Biochemist: A helical glutamate, held by hydrogen bonds from an antibody loop, marks this site on a co-chaperone DjlA N-terminal domain-containing protein from Gammaproteobacteria.

The target sequence is: MGLFTVSKAPSSSDSFTKQEAFLGIALATSAVDGTIDESEAKGIFAYLLQMRMFDGYTDRQMSDIFKKLVTVLENEGVGGLVAIAKSSLPSEVWETAFACAVDIALADGVIEDSEKALLEELQEVLEVSDEIGAKILEVILIKNSG

The starting antibody Fv is: VH: QVQLQESGPGLVKPSETLSLTCTVSGFSVNKYILHWVRQAPGKGLEWLGVIYILGTRRYNTPFTSRLTISVDTSKNQFSLKLSSVTAADTAVYYCARSSDYYFDHWGQGTLVTVSS VL: EIVLTQSPDFQSVTPKEKVTITCRASQSVGSELHWYQQKPDQSPKLLIKHASTLESGIPSRFSGSGSGTDFTLTINSLEAEDAATYYCQQYYPRLWTFGQGTKLEIK

Predicted structure:
Amino acid sequence: MGLFTVSKAPSSSDSFTKQEAFLGIALATSAVDGTIDESEAKGIFAYLLQMRMFDGYTDRQMSDIFKKLVTVLENEGVGGLVAIAKSSLPSEVWETAFACAVDIALADGVIEDSEKALLEELQEVLEVSDEIGAKILEVILIKNSG
Amino acid sequence: QVQLQESGPGLVKPSETLSLTCTVSGFSVNKYILHWVRQAPGKGLEWLGVIYILGTRRYNTPFTSRLTISVDTSKNQFSLKLSSVTAADTAVYYCARSSDYYFDHWGQGTLVTVSS
Amino acid sequence: EIVLTQSPDFQSVTPKEKVTITCRASQSVGSELHWYQQKPDQSPKLLIKHASTLESGIPSRFSGSGSGTDFTLTINSLEAEDAATYYCQQYYPRLWTFGQGTKLEIK
């Protein structure tokens, strides 16, 4: 099969909205296995629904987005999911998406070596400078120290 | 148990492309940061490049125009292609895995000789 | 790019002696400096991670110290099996580099 015989180019029905892209990136550390448990994702929904960009969104809408993301994850892997999501996000929220991914990964107080490596790569993919990335990590570690 | 194993031709002609495969077991290639490192006979270790979990690639500066690292998740393998080789590319080639910014597992290495 | 310079390049040593190998970084790497042992015809093996943390299974005669730019690997009471080449390695910033190596031979 030729490299460019993609069964279909992304369409508007297959492309990510800003919210879909953001959720995909926020879930990236949980998605590294190529699967995400929906019950685990629901805690993340509650966290994200507090954000202004999700004003007016319901748990059902988040679950519908999650199902779309799982399909993309199965087809493209976590690397493909993140690449599609980043291309669909305005550059103004790349740092925001990274901060949420860090916060979610550090919520347990324990970070595995593979999660640390993934966050470092995500910083690069989202074009977050080392200066800003270090500030984000520092602030979130301060937030979680209580 | 974690294992990495290099395979590929031991002899490559000058100006051709050196191509190696690392087959891994005990872990999934898409969950770890994976590297190629080489060592010319009697010389030190030289880091060539890396592929990260999401597919980001980074190559050591002298190799940016010649080196390609890729992953085949279905075969649990990753590979090296080094184009336009010369005798200076004769070395033992290692694949390796890193966690937390150090190399925790290495393949046994494979000697590649670049000779007419 | 951070350059790691090891000293000495080569040392001939006697069993039971204390051996010290240094690694100097061209810029601060904090404590993110790691040490490897490579015996002839073998792959490198991790000895010390994060400047001073001994890897599991490595004999306690090996120790590491230092931070910033100056790092030391110490072998207390050298054994014949420690004849090898030793490398330091760092990652910051996102570029993996090795020192040039220090070869130890037994007299």

Structural biologist: That glutamate is target E121. All structures and binding effects here are computed, not measured, and may be mistaken. Antibody residues carry HC or LC, for heavy or light chain, and unprefixed residues are the target's. Numbering is sequential along each chain.

Biochemist: What happens with HC R58Y in CDR-H2 plus HC Y101F in CDR-H3?

Structural biologist: Computed binding goes down sharply. In the starting design, our baseline, HC R58 forms a salt bridge with E124, and HC Y101 rests against K116 and E120. The candidate loses a positive charge and a hydroxyl, but it has no reliable pose, and neither substitution can be blamed alone.

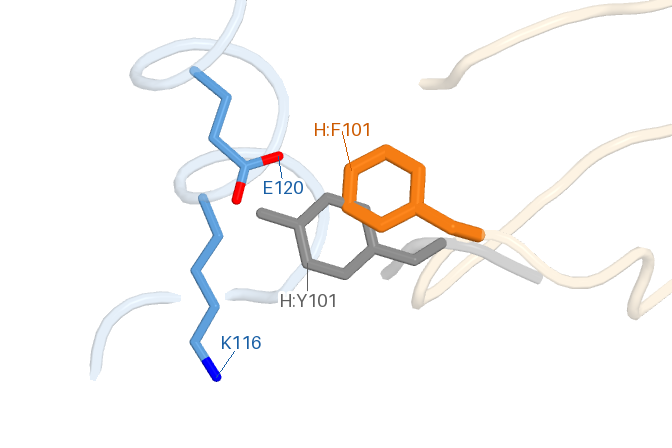
HC Y101F beside K116 and E120, with the old side chain gray, the new one orange and target residues blue. Each close-up shows one of several predicted models, with close polar atoms joined by dashes; the text counts only contacts that most of the models share.

Biochemist: And HC S99L, in CDR-H3?

Structural biologist: It is predicted to be helpful and enters the baseline. Serine touches D113, while leucine also reaches S114, so it may cover the helix better. Elsewhere, LC R94 gains a salt bridge with E124, HC I33 leaves A117, and HC D100 loses both its K116 salt bridge and its like-charge approach to D113.

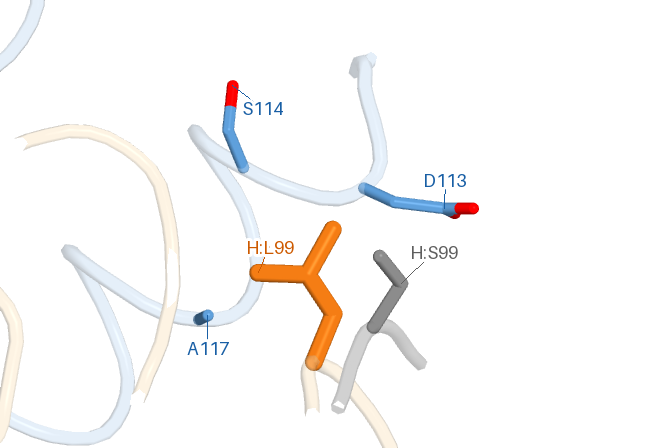
HC S99L with D113, S114 and A117.

Biochemist: What about HC L54I, in CDR-H2?

Structural biologist: That is a far poorer predicted binder. Leucine nestles among V78, G79, V82, L118, E121 and L122, with a backbone hydrogen bond to E121. Isoleucine branches closer to the backbone and may fit this largely hydrophobic patch badly, though its placement is uncertain.

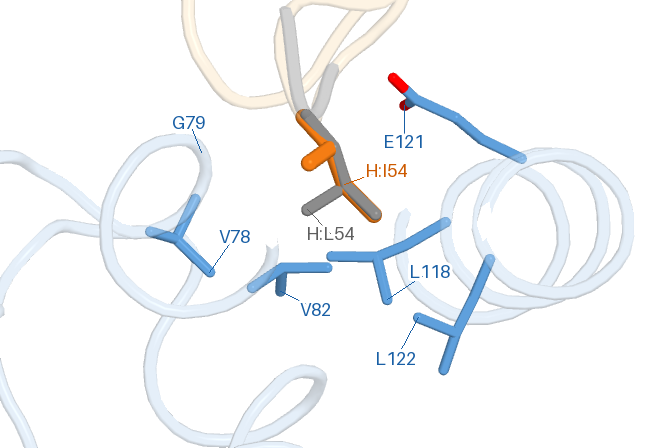
HC L54I among V78, G79, V82, L118, E121 and L122.

Biochemist: How does HC T56D in CDR-H2 fare with LC R94K in CDR-L3?

Structural biologist: The pair is predicted to be very harmful. In the baseline, HC T56 hydrogen-bonds to E121 through backbone and side chain, and LC R94 pairs with E124. No trustworthy pose emerges afterward. Aspartate could repel E121, but the two effects cannot be separated.

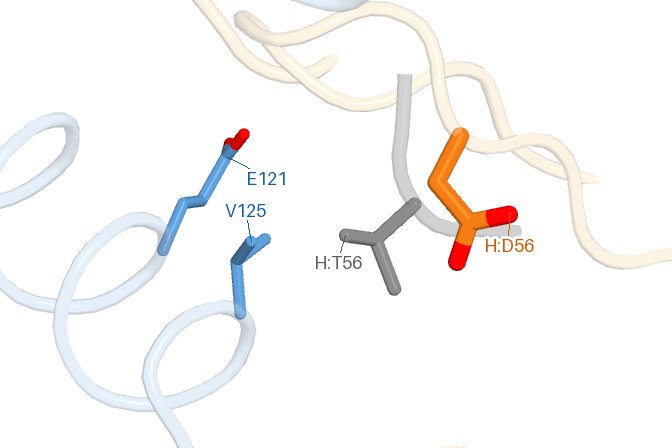
HC T56D near E121 and V125.

Biochemist: What does HC L54H do?

Structural biologist: Computed binding drops steeply, and the new contacts are uncertain. A polar ring plausibly makes a poor replacement for leucine against V78, V82 and L118.

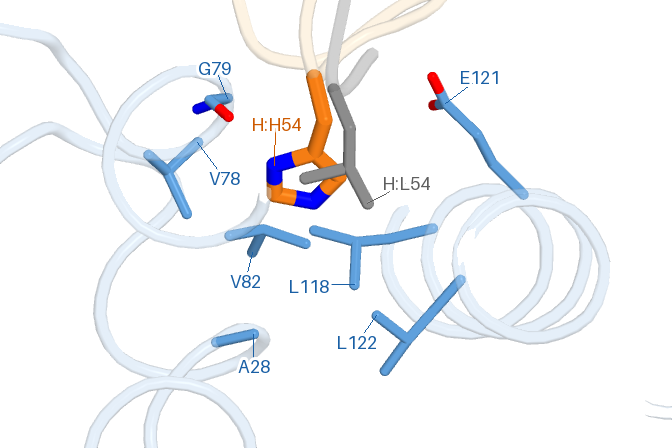
HC L54H, laid onto the earlier design's pose, near V78, V82, L118 and E121.

Biochemist: And HC L54F?

Structural biologist: This is a much poorer predicted binder, with no dependable pose, so leucine stays. Since phenylalanine and isoleucine are both hydrophobic, I infer that the patch around V78 and L118 selects for shape too.

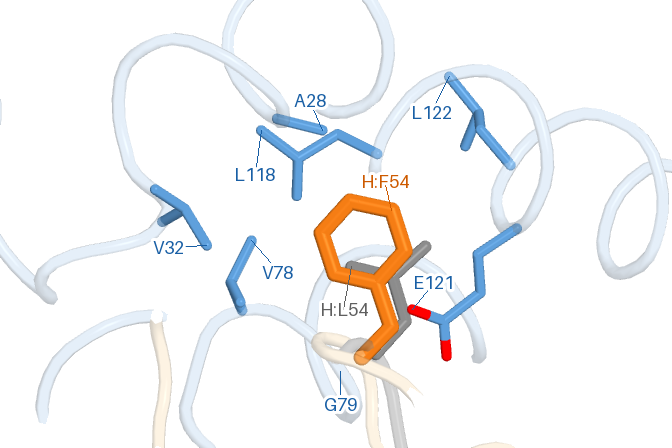
HC L54F with A28, V32, V78, L118 and E121.

Biochemist: What comes of HC N30S in CDR-H1 with LC Y91R in CDR-L3?

Structural biologist: Computed binding goes up, and both carry forward. HC N30 hydrogen-bonds to the V32 backbone, whereas serine only grazes V32 and D33. LC Y91 has no stable contact in this baseline, but arginine forms a salt bridge with E120. HC K31 also gains packing against D33. The new charge pair is a plausible cause, although neither substitution is tested alone.

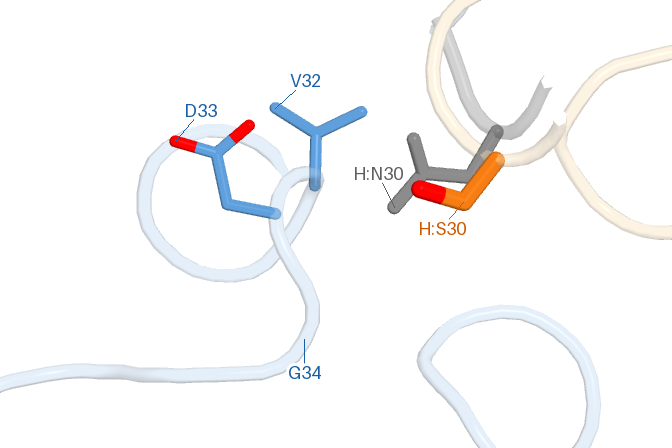
HC N30S beside V32, D33 and G34.

Biochemist: How about LC R94H?

Structural biologist: It is predicted to be harmless, with no gain, so the baseline stands. Arginine's salt bridge with E124 gives way to a faint touch, while HC S30 gains a hydrogen bond to the V32 backbone. That bridge appears dispensable here.

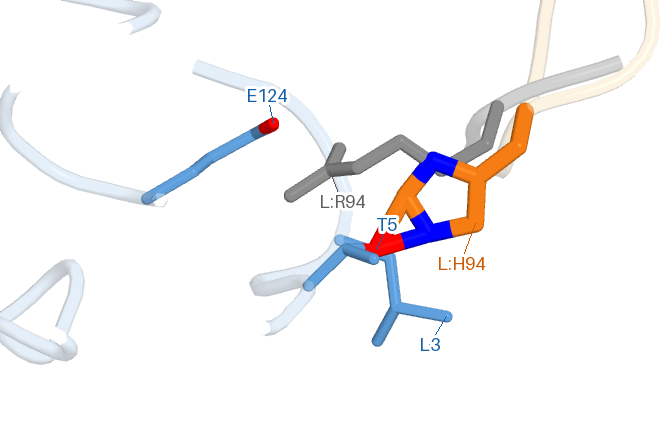
LC R94H with target L3, T5 and E124, the old binder laid onto the new pose.

Biochemist: And its CDR-L3 neighbor, LC P93Q?

Structural biologist: This candidate is a better predicted binder and becomes the baseline. Proline makes no lasting contact, while glutamine brings a backbone hydrogen bond with D130. Replacing proline frees a backbone amide and loosens the loop, which may matter more than the new side chain. Meanwhile, HC Y32 gains packing and a hydrogen bond with D113, and HC I33 regains A117, but HC K31 loses D33 and HC L54 loses L122.

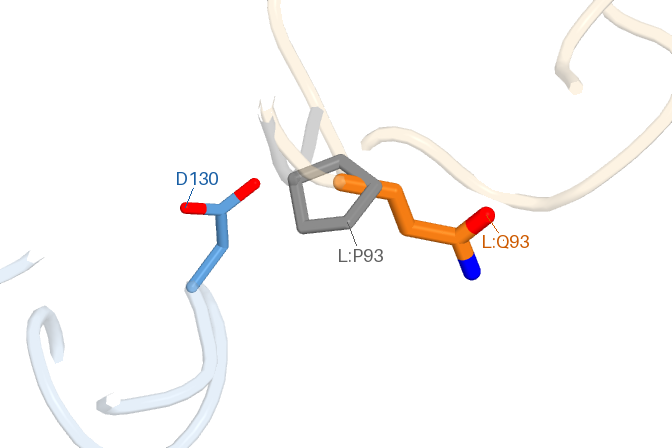
LC P93Q near D130, the old binder laid onto the new pose.

Biochemist: What does HC D100N do in CDR-H3?

Structural biologist: Computed binding holds level, so aspartate stays. Both residues make a backbone hydrogen bond with E120. Asparagine removes a negative charge near that glutamate, so the repulsion apparently costs little.

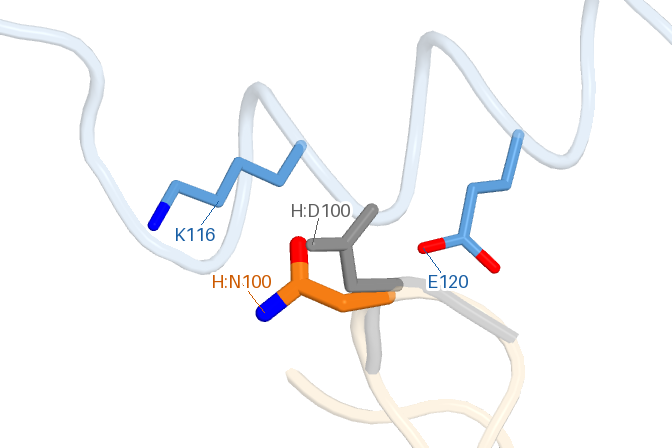
HC D100N with K116 and E120.

Biochemist: And HC Y101N?

Structural biologist: It is predicted to be harmless, but is not kept. Tyrosine lies against E120 and hydrogen-bonds to Q123, while asparagine scarcely reaches E120. LC R94 also loses its hydrogen bond to the E127 backbone. The contacts don't explain why these losses are tolerated.

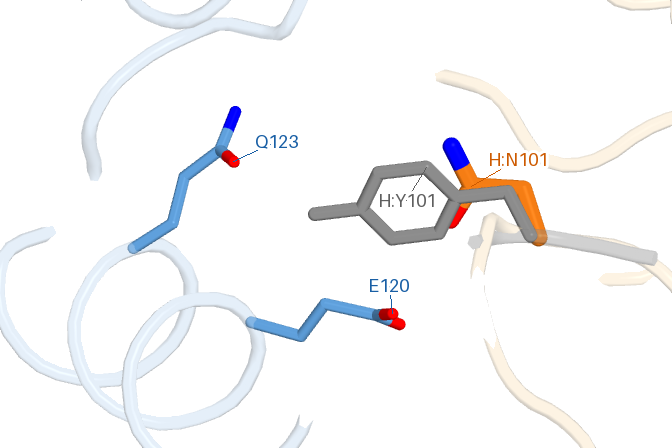
HC Y101N beside E120 and Q123.

Biochemist: How does HC R58H compare?

Structural biologist: It is about as good a predicted binder, leaving the baseline unchanged. Arginine packs and forms a salt bridge with E124, which histidine merely brushes, and LC R94 again loses its E127 hydrogen bond. This salt bridge also seems optional.

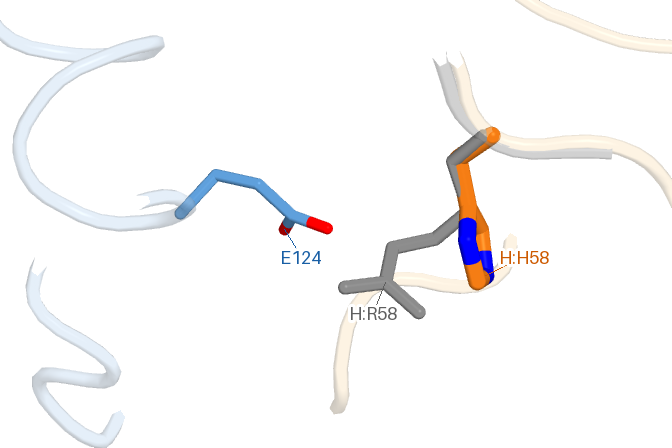
HC R58H near E124.

Biochemist: What about HC R58K?

Structural biologist: Computed binding is essentially unchanged, and arginine remains. Lysine preserves the E124 salt bridge without the packing, while LC R94 loses its hold on E127. Lysine and histidine faring alike suggests that charge here is not decisive.

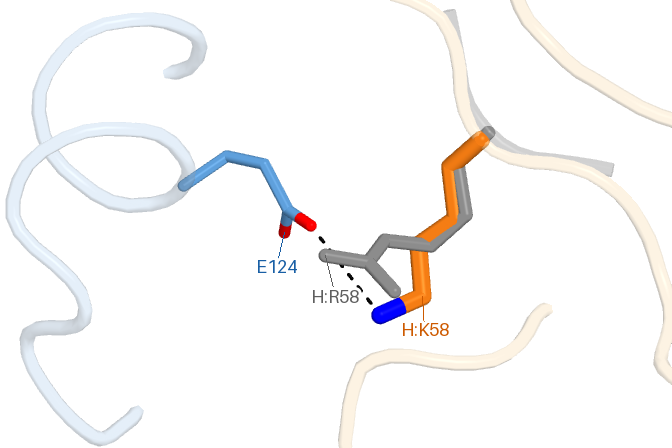
HC R58K near E124.

Biochemist: And HC Y101W?

Structural biologist: The substitution is predicted to be neutral and is not adopted. Tryptophan keeps the packing against E120 but drops the Q123 hydrogen bond. As with asparagine, that bond seems to matter little.

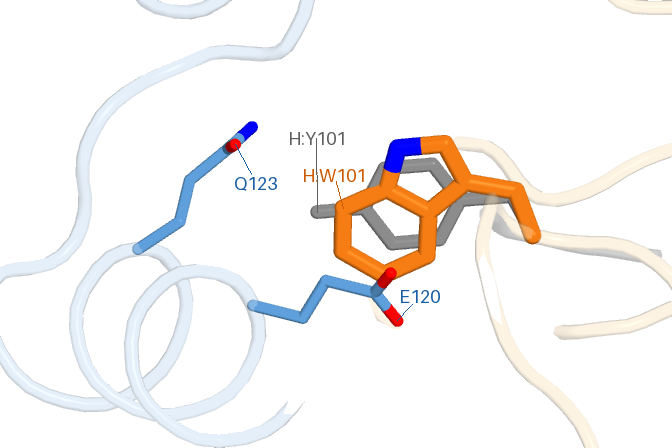
HC Y101W with E120 and Q123.

Biochemist: What follows from HC Y32L in CDR-H1 plus LC Y92W in CDR-L3?

Structural biologist: Computed binding stays about the same, so neither carries forward. Leucine gives up the hydrogen bond and packing that HC Y32 has with D113. LC Y92 touches D130 and E131, whereas tryptophan retains only D130. HC K31 also leaves S114. Either these contacts contribute little or the substitutions offset each other.

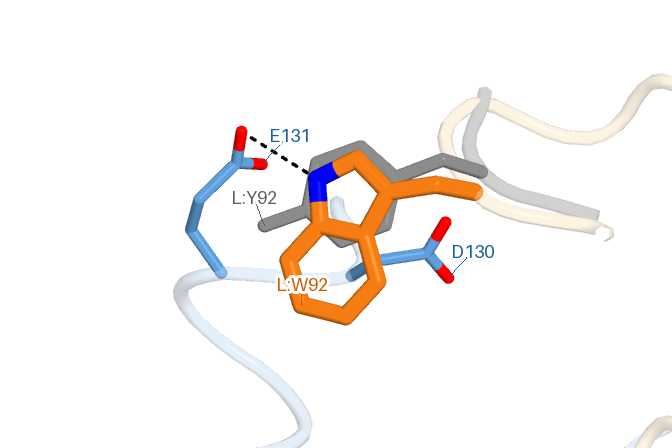
LC Y92W beside D130 and E131.

Biochemist: Which design is best overall?

Structural biologist: The one with HC N30S, HC S99L, LC Y91R and LC P93Q. It is a far better predicted binder than the start, with a confidently modelled interface.

Its sequence is: VH: QVQLQESGPGLVKPSETLSLTCTVSGFSVSKYILHWVRQAPGKGLEWLGVIYILGTRRYNTPFTSRLTISVDTSKNQFSLKLSSVTAADTAVYYCARSLDYYFDHWGQGTLVTVSS VL: EIVLTQSPDFQSVTPKEKVTITCRASQSVGSELHWYQQKPDQSPKLLIKHASTLESGIPSRFSGSGSGTDFTLTINSLEAEDAATYYCQQRYQRLWTFGQGTKLEIK

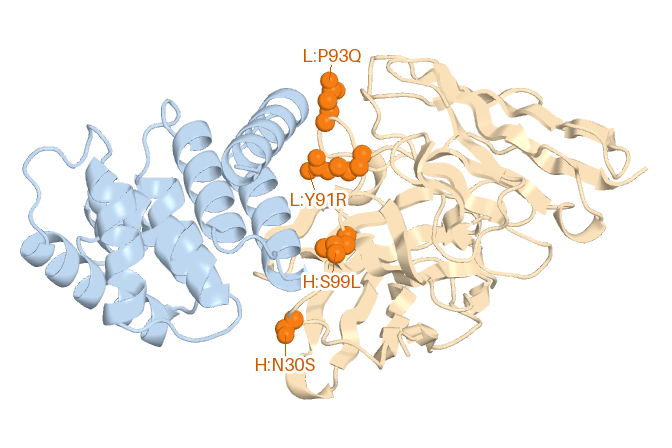
The whole final complex, with the target pale blue, the binder pale orange and side chains that differ from the start as orange spheres.

Biochemist: So what does this target want from a binder?

Structural biologist: The predictions favor a CDR-H2 anchor, with HC L54 against V78, G79, V82 and L118, and with HC I53, HC L54 and HC T56 hydrogen-bonding to E121. Around it, they favor leucine at HC 99, along the helix at D113, K116 and A117, and glutamine over proline at LC 93, for a backbone bond with D130. Arginine at LC 91, favored together with serine at HC 30, suits the acidic surface and pairs with E124 and D130 in the final model.

There is more latitude at HC 58 (histidine or lysine), HC 100 (asparagine), HC 101 (asparagine or tryptophan) and LC 94 (histidine), at least one at a time. The predictions argue against combining HC R58Y with HC Y101F, or HC T56D with LC R94K, and most clearly against a beta-branched or aromatic side chain in place of HC L54.